Side-chain replacements in a minibinder against a capsule biosynthesis phosphatase

A phenylalanine, set in a helix among charged residues, was the landmark of the site examined on the capsule biosynthesis phosphatase from Planctomycetota. A 91-residue minibinder faced this helix and the neighbouring loops with its own second and third helices.

Target sequence: MGKRPSLIVDFDGVICEHRFPDVGEPTEGVQKALDTLRKAGYRIVIHSCRTSFKFKNVLIGDQFDRIRDYMKYYKLPFDDVWVPDKPIGVAYIDDKAMNFKNNWGEITDKLLSRTKKK

Starting binder sequence: SLRRRLRRLLRRVRRLRRRFERYVDEVGFDFDEENEGDEATGKLRWRIRFVIRYLIAMIQRYLAEGATEEDVEYLEANFDALEADYRELVQ

Here is the predicted structure of the unmutated complex.
């Protein structure tokens, strides 16, 4: 039970199309992928900004219910929704992530081009 | 003081957690497996588990780092909802 490696999966932009604050349709292939990975022995752990302590206009149980109801409706398997700290996992699936391959220069240049236009 | 309210809240959440864990053991619900039974009841069990974890983690964080009145009021509102959810679950 506690030996299954956890995959840390974002919700918006990964499980569903990004329509925040609304919830988009499931991304292409997500049901099959989650089912396959879970059957292979991975634990699917959702870590979403929707359950961040910074969103005080919605009770946290209601945010959890939205995620759970979505997963159930679209038959998307998962094992947990994590709060509040970054969970320990063997991989992090996030549409905003940048892959690190000893490429700090490339990463820096990309991010500067995005945010320095102020 | 905000710290006194947080410490009181932590005690109340921990007490509710103990009751909930006993309830879960008595009914034989397993969060890691597919469970048979009423969907509405299953949904409520998952919600309660999640909110309990959230409240304990956030209260402990705020006790360590400090909190605003708005922070504490938010946690108190979530605890009130949790308490109502638990009463509904065990009726």
């Amino acid at each position: 039970m506690g030996k299954r490696p956890s995959l840390i999966v974002d919700f918006d932009g990964v499980i569903c199309e990004h329509r925040f604050p609304d919830v988009g349709e499931p991304t292409e292939g997500v049901q099959k992928a989650l089912d396959t990975l879970r059957k292979a022995g991975y634990r699917i752990v959702i870590h979403s900004c929707r359950t961040s302590f910074k969103f005080k206009n919605v009770l946290i149980g209601d945010q959890f219910d939205r995620i759970r109801d979505y997963m159930k409706y679209y038959k998307l398997p998962f094992d947990d929704v994590w709060v509040p700290d970054k969970p320990i996992g063997v991989a992090y699936i996030d549409d905003k992530a940048m892959n690190f391959k000893n490429n700090w220069g490339e990463i820096t240049d990309k991010l500067l081009s995005r945010t320095k236009k102020k | 003081s905000l710290r006194r309210r947080l410490r009181r809240l932590l005690r109340r959440v921990r007490r509710l957690r103990r009751r909930f864990e006993r309830y879960v053991d008595e009914v034989g619900f397993d969060f890691d497996e597919e469970n048979e039974g009423d969907e509405a009841t299953g949904k409520l069990r998952w919600r309660i588990r999640f909110v309990i974890r959230y409240l304990i983690a956030m209260i402990q964080r705020y006790l360590a780092e400090g909190a605003t009145e708005e922070d504490v009021e938010y946690l108190e509102a979530n605890f009130d909802a949790l308490e109502a959810d638990y009463r509904e679950l065990v009726q």

All structures and outcomes described here came from computer prediction, and none from a laboratory measurement.

1. D30E/D32T altered a binder loop in which D30 had no lasting contact with the target and D32 only grazed target R38. Computed binding was essentially unchanged, and the starting design was retained. Neither new residue engaged the target consistently, suggesting that these positions contributed little.

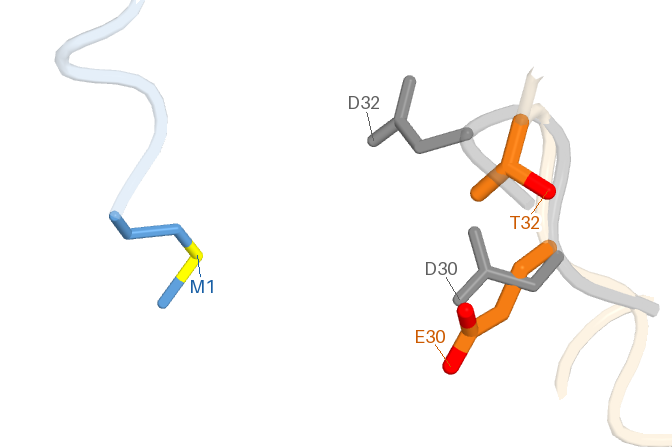
D30E/D32T is shown with target M1, with old side chains in gray, new ones in orange and the target residue in blue. Here and below, any dashes link polar atoms that lie close in one sampled model; the text follows the consensus of the predictions, so the two can differ.

2. K43H/N78M replaced a helix 2 lysine that lay against target D65 and formed a salt bridge with D69, and a helix 3 asparagine that touched target L59 and I60 and hydrogen-bonded to the I60 backbone. The predicted loss was large, and the pair was dropped. The binder could no longer be placed reliably on the target. Removing the charge, the amide or both may have been responsible.

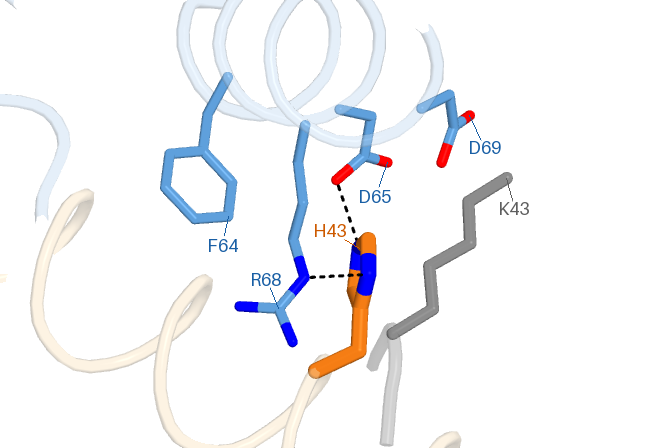
K43H is shown with target F64, D65, R68 and D69.

3. In F50V/A77E, the original helix 2 ring had nestled among target T51, I60, F64, V81 and V83, while the helix 3 alanine had brushed target L59. Predicted affinity stayed about level, and neither replacement was kept. Valine reached only target F64 and V83, and glutamate rested on target L59. New contacts from binder W46, R53 and Y54 may have offset the smaller side chain.

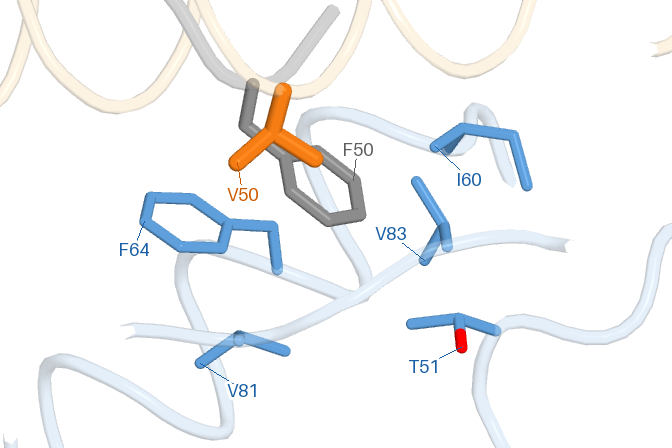
F50V is shown with target T51, I60, F64, V81 and V83.

4. D32Q/F50Q put glutamine in place of the loop aspartate near target R38 and of the ring in that same largely nonpolar patch. The variant was computed to be roughly neutral and was set aside. Binder Q32 made no stable contact, whereas Q50 touched target F64 and hydrogen-bonded to target D80 and the V81 backbone. Polar bonds at the edge of the patch apparently could compensate for lost packing.

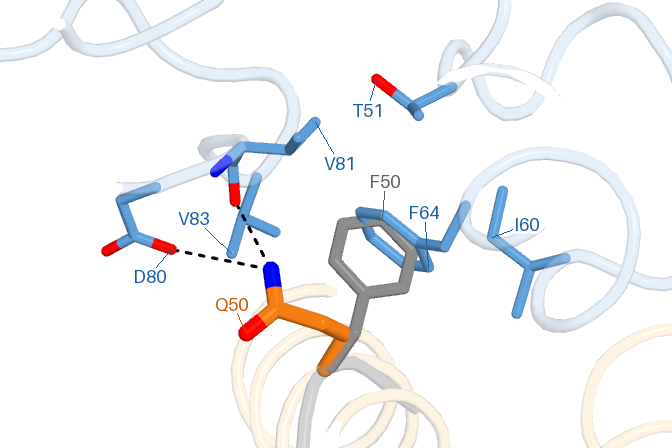
F50Q is shown with target T51, I60, F64, D80, V81 and V83.

5. Y54V shortened a helix 2 residue that rested on target I60 and V83. Computed binding went down, so tyrosine stayed. Valine kept the same partners, but binder M58 left target P84 and binder Y74 lost its bond to the target I60 backbone. A small branched side chain probably filled this space less well than a ring.

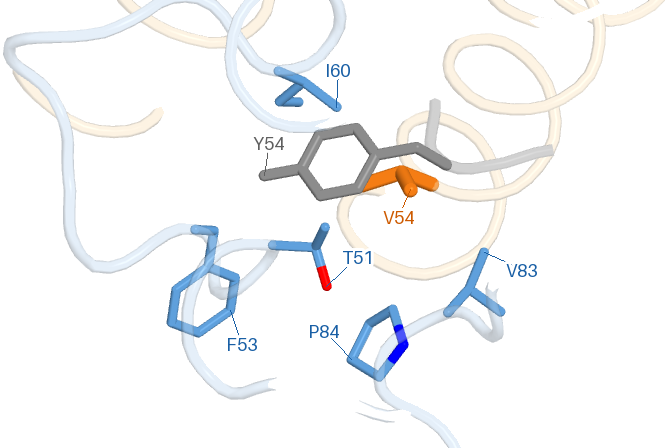
Y54V is shown with target T51, F53, I60, V83 and P84.

6. Y62F removed the hydroxyl from a tyrosine late in helix 2 that only skimmed target F53 and K56. The result was a predicted gain, and this variant became the best design so far. Binder F62 settled against target F53, and binder Y54 acquired hydrogen bonds to the backbone of target T51 and F53. The less polar ring may have suited its aromatic neighbour and let this end of the helix sit better.

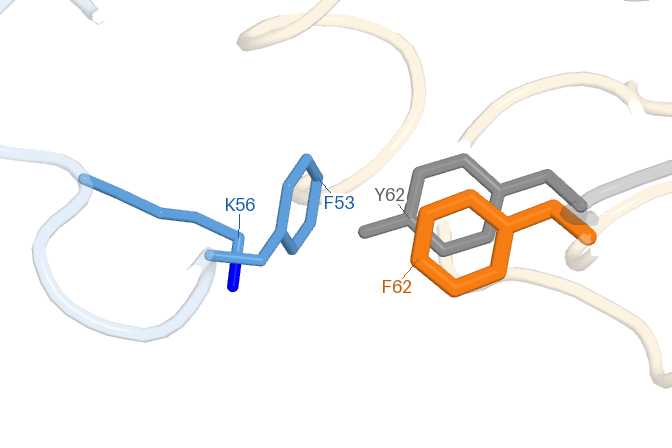
Y62F is shown with target F53 and K56.

7. D32N/R47Y changed the loop residue near target R38 together with a helix 2 arginine, which formed salt bridges with target D62 and D65 and hydrogen-bonded to the G61 backbone. The pair was expected to reduce affinity greatly and was discarded. Binder N32 had no regular partner, and Y47 lay against target G61 and D65 without the arginine's polar interactions. Binder Y54 also lost its backbone bonds. Loss of charge beside the acidic residues was the likeliest cause, although this variant did not separate the replacements.

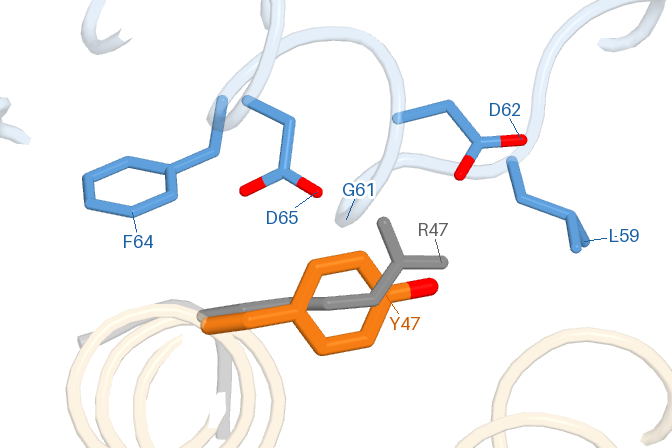
R47Y is shown with target L59, G61, D62, F64 and D65.

8. K43E/N78L exchanged the lysine paired with target D69 and the asparagine bonded to the target I60 backbone. Computed binding fell steeply, and neither replacement was carried forward. No dependable arrangement of the complex emerged from which to read contacts. Glutamate might have been repelled by target D65 and D69, and leucine lacked a hydrogen-bonding side chain, but their shares of the loss were unresolved.

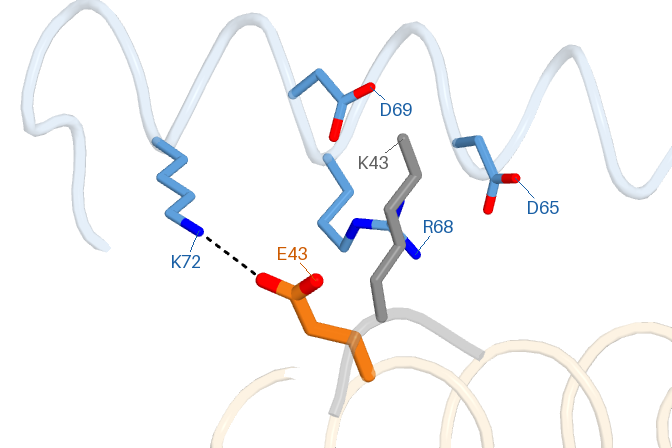
K43E is shown with target D65, R68, D69 and K72.

9. R47M changed only the arginine that engaged target G61, D62 and D65. It was computed to be strongly unfavorable, and arginine was retained. Methionine touched target G61 and F64 but formed neither the salt bridges nor the backbone bond. A long, flexible chain thus seemed insufficient without the charged, hydrogen-bonding tip.

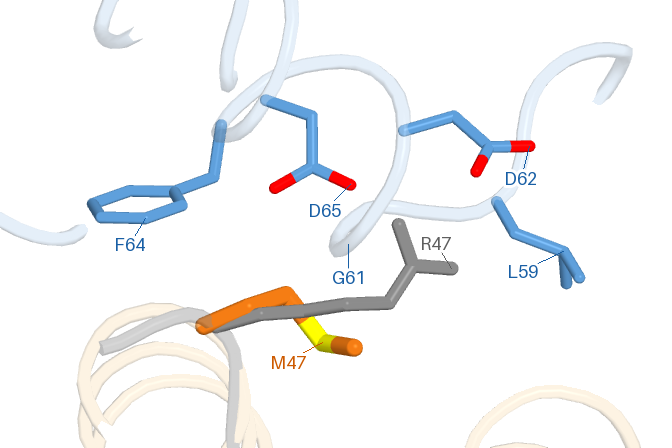
R47M is shown with target L59, G61, D62, F64 and D65.

10. G42I added a side chain at a helix 2 position in marginal contact with target R68. Computed binding went up, and I42 joined F62 in the best design so far. Isoleucine still only grazed target R68, so the contacts did not explain the gain. Replacing a flexible glycine may have steadied the helix.

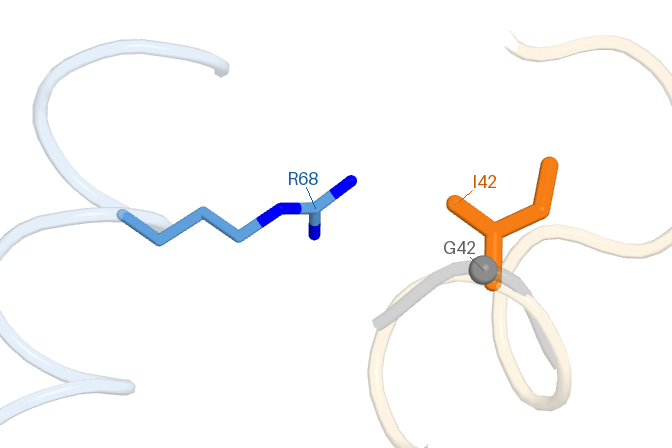
G42I is shown with target R68.

11. R53E reversed the charge of a helix 2 residue that formed a salt bridge with target D80. This replacement was expected to hurt binding and was not adopted. Glutamate lost the bridge and made only glancing contact with target V83, consistent with a preference for positive charge opposite the aspartate.

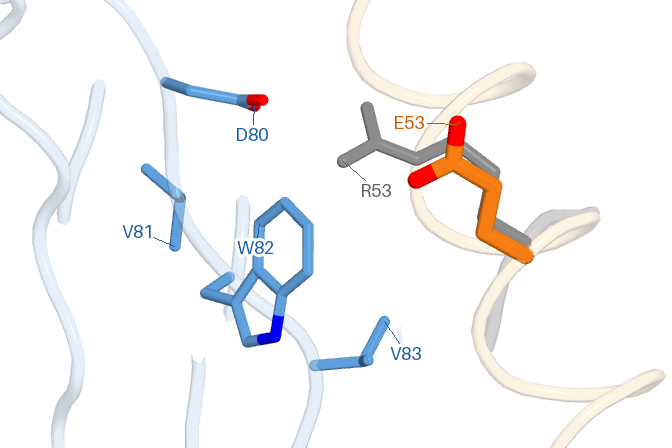
R53E is shown with target D80, V81, W82 and V83.

12. Y54F took the hydroxyl from a tyrosine that by then hydrogen-bonded to the backbone of target T51 and F53 and also contacted target I60, V83 and P84. A predicted loss followed, leaving tyrosine in place. Phenylalanine still met target F53, I60 and V83, but lacked the hydrogen bonds and the contacts with T51 and P84. Reduced packing and the missing polar group may both have contributed.

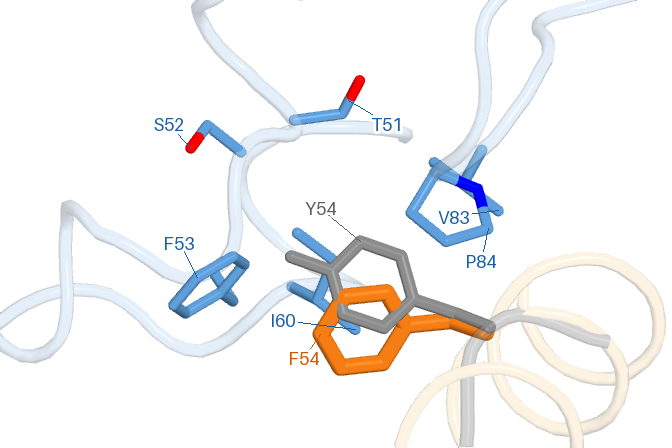
Y54F is shown with target T51, S52, F53, I60, V83 and P84.

13. N78L, now on its own, replaced the helix 3 asparagine that touched target I60 and bonded to its backbone. Predicted affinity dropped sharply, and the variant was rejected. Leucine lay against target L59 and I60 without the hydrogen bond, while binder V51 and Y74 lost their packing against I60. The amide probably held this target loop in a way that nonpolar contact could not. Because N78L sufficed for a large predicted loss, variant 8 did not establish the cost of K43E.

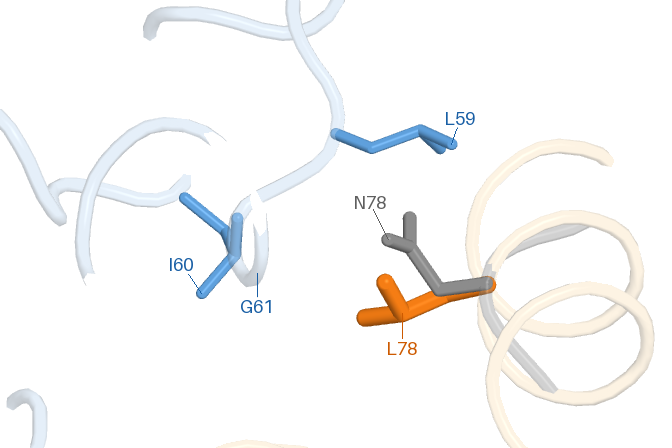
N78L is shown with target L59, I60 and G61.

14. L55E introduced a charge at a helix 2 position that scarcely reached target I60. Computed binding hardly moved, and leucine was kept. Glutamate found no lasting partner on the target. Binder Y54 lost its backbone bonds while binder Y74 regained a bond to target I60, suggesting that the Y54 bonds were dispensable or could be compensated.

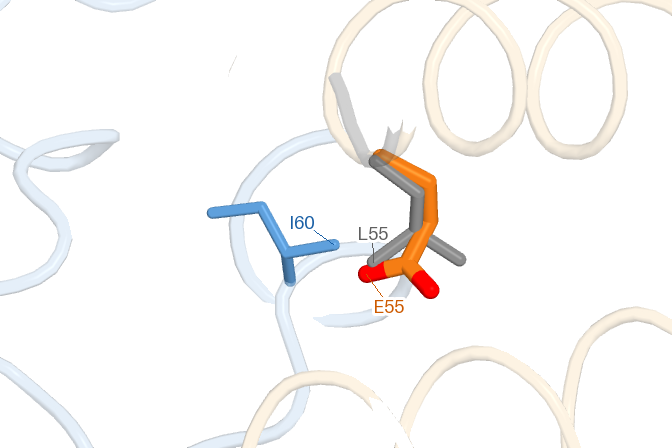
L55E is shown with target I60.

15. R47P placed proline within helix 2, where arginine had bonded to target G61, D62 and D65. The outcome was a large predicted loss, and arginine again remained. Proline contacted only target F64, and the salt bridges from binder E39 to target R68 and from binder K43 to target D69 also disappeared. Besides removing the charge, proline may have distorted the helix, since its backbone cannot donate a hydrogen bond.

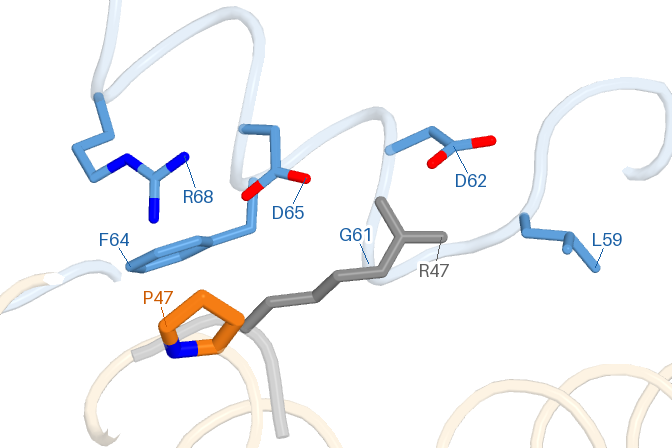
R47P is shown with target L59, G61, D62, F64, D65 and R68.

16. F50Y/Y54W enlarged rings on successive turns of helix 2. The phenylalanine had contacted target T51, I60, F64 and V81, and the tyrosine had touched target I60, V83 and P84 while bonding to the T51 and F53 backbone. The pair was expected to enhance affinity and was carried forward. Binder Y50 kept the earlier contacts, added target W82 and V83, and hydrogen-bonded to the W82 backbone. Binder W54 bonded to the target T51 backbone and lay against F53, I60, V83 and P84. Large rings bearing hydrogen-bond donors plausibly suited a nonpolar surface edged with exposed backbone, although neither replacement could be credited alone.

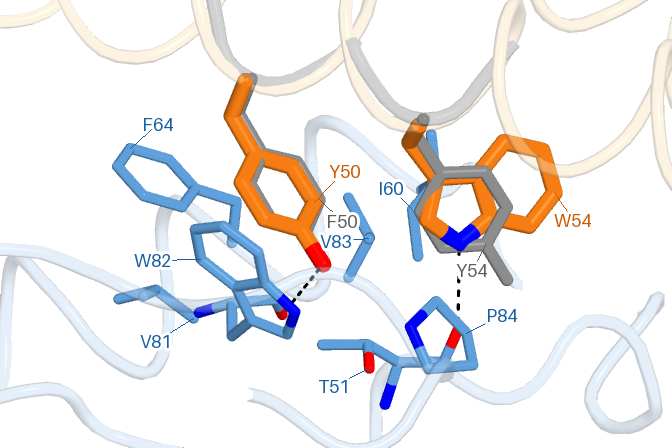
F50Y/Y54W is shown with target T51, I60, F64, V81, W82, V83 and P84.

The best design overall was variant 16, which carried G42I/F50Y/Y54W/Y62F. Its computed binding was far better than that of the starting design, and its interface was modelled with confidence.

Final binder sequence: SLRRRLRRLLRRVRRLRRRFERYVDEVGFDFDEENEGDEATIKLRWRIRYVIRWLIAMIQRFLAEGATEEDVEYLEANFDALEADYRELVQ

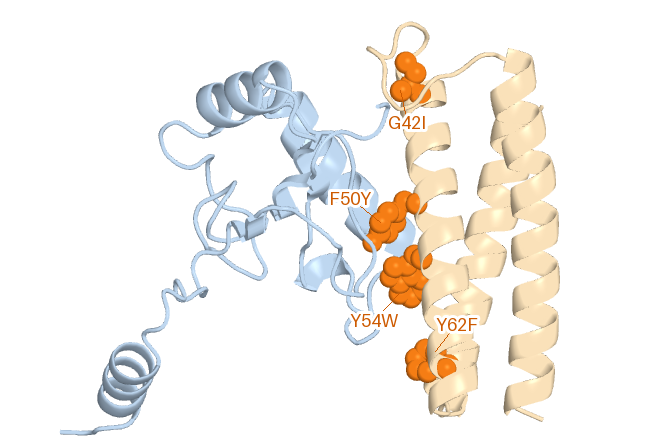
The final complex is shown with the target in pale blue, the binder in pale orange and the side chains that differ from the start as orange spheres.

Taken together, the predictions favored an aromatic centre flanked by polar anchors. The clearest anchors were binder R47, whose charged tip met target D62, D65 and the G61 backbone, and binder N78, whose amide met the target I60 backbone. Arginine was also preferred to glutamate at binder position 53, opposite target D80. Binder K43 appeared well matched to target D69, but was never varied alone.

In the centre, the predictions favored tyrosine at binder position 50 combined with tryptophan at 54, covering the patch around target I60, F64 and V83. Position 50 tolerated smaller residues in the pairs tested, whereas 54 fared best with a large ring able to donate a hydrogen bond. Phenylalanine was favored at binder position 62, against target F53, as was isoleucine over glycine at 42. Binder positions 30, 32 and 55 seemed to matter little. The replacements to avoid, by these predictions, were uncharged residues at binder position 47, nonpolar ones at 78, an acid at 53, and any trimming of the side chain at 54.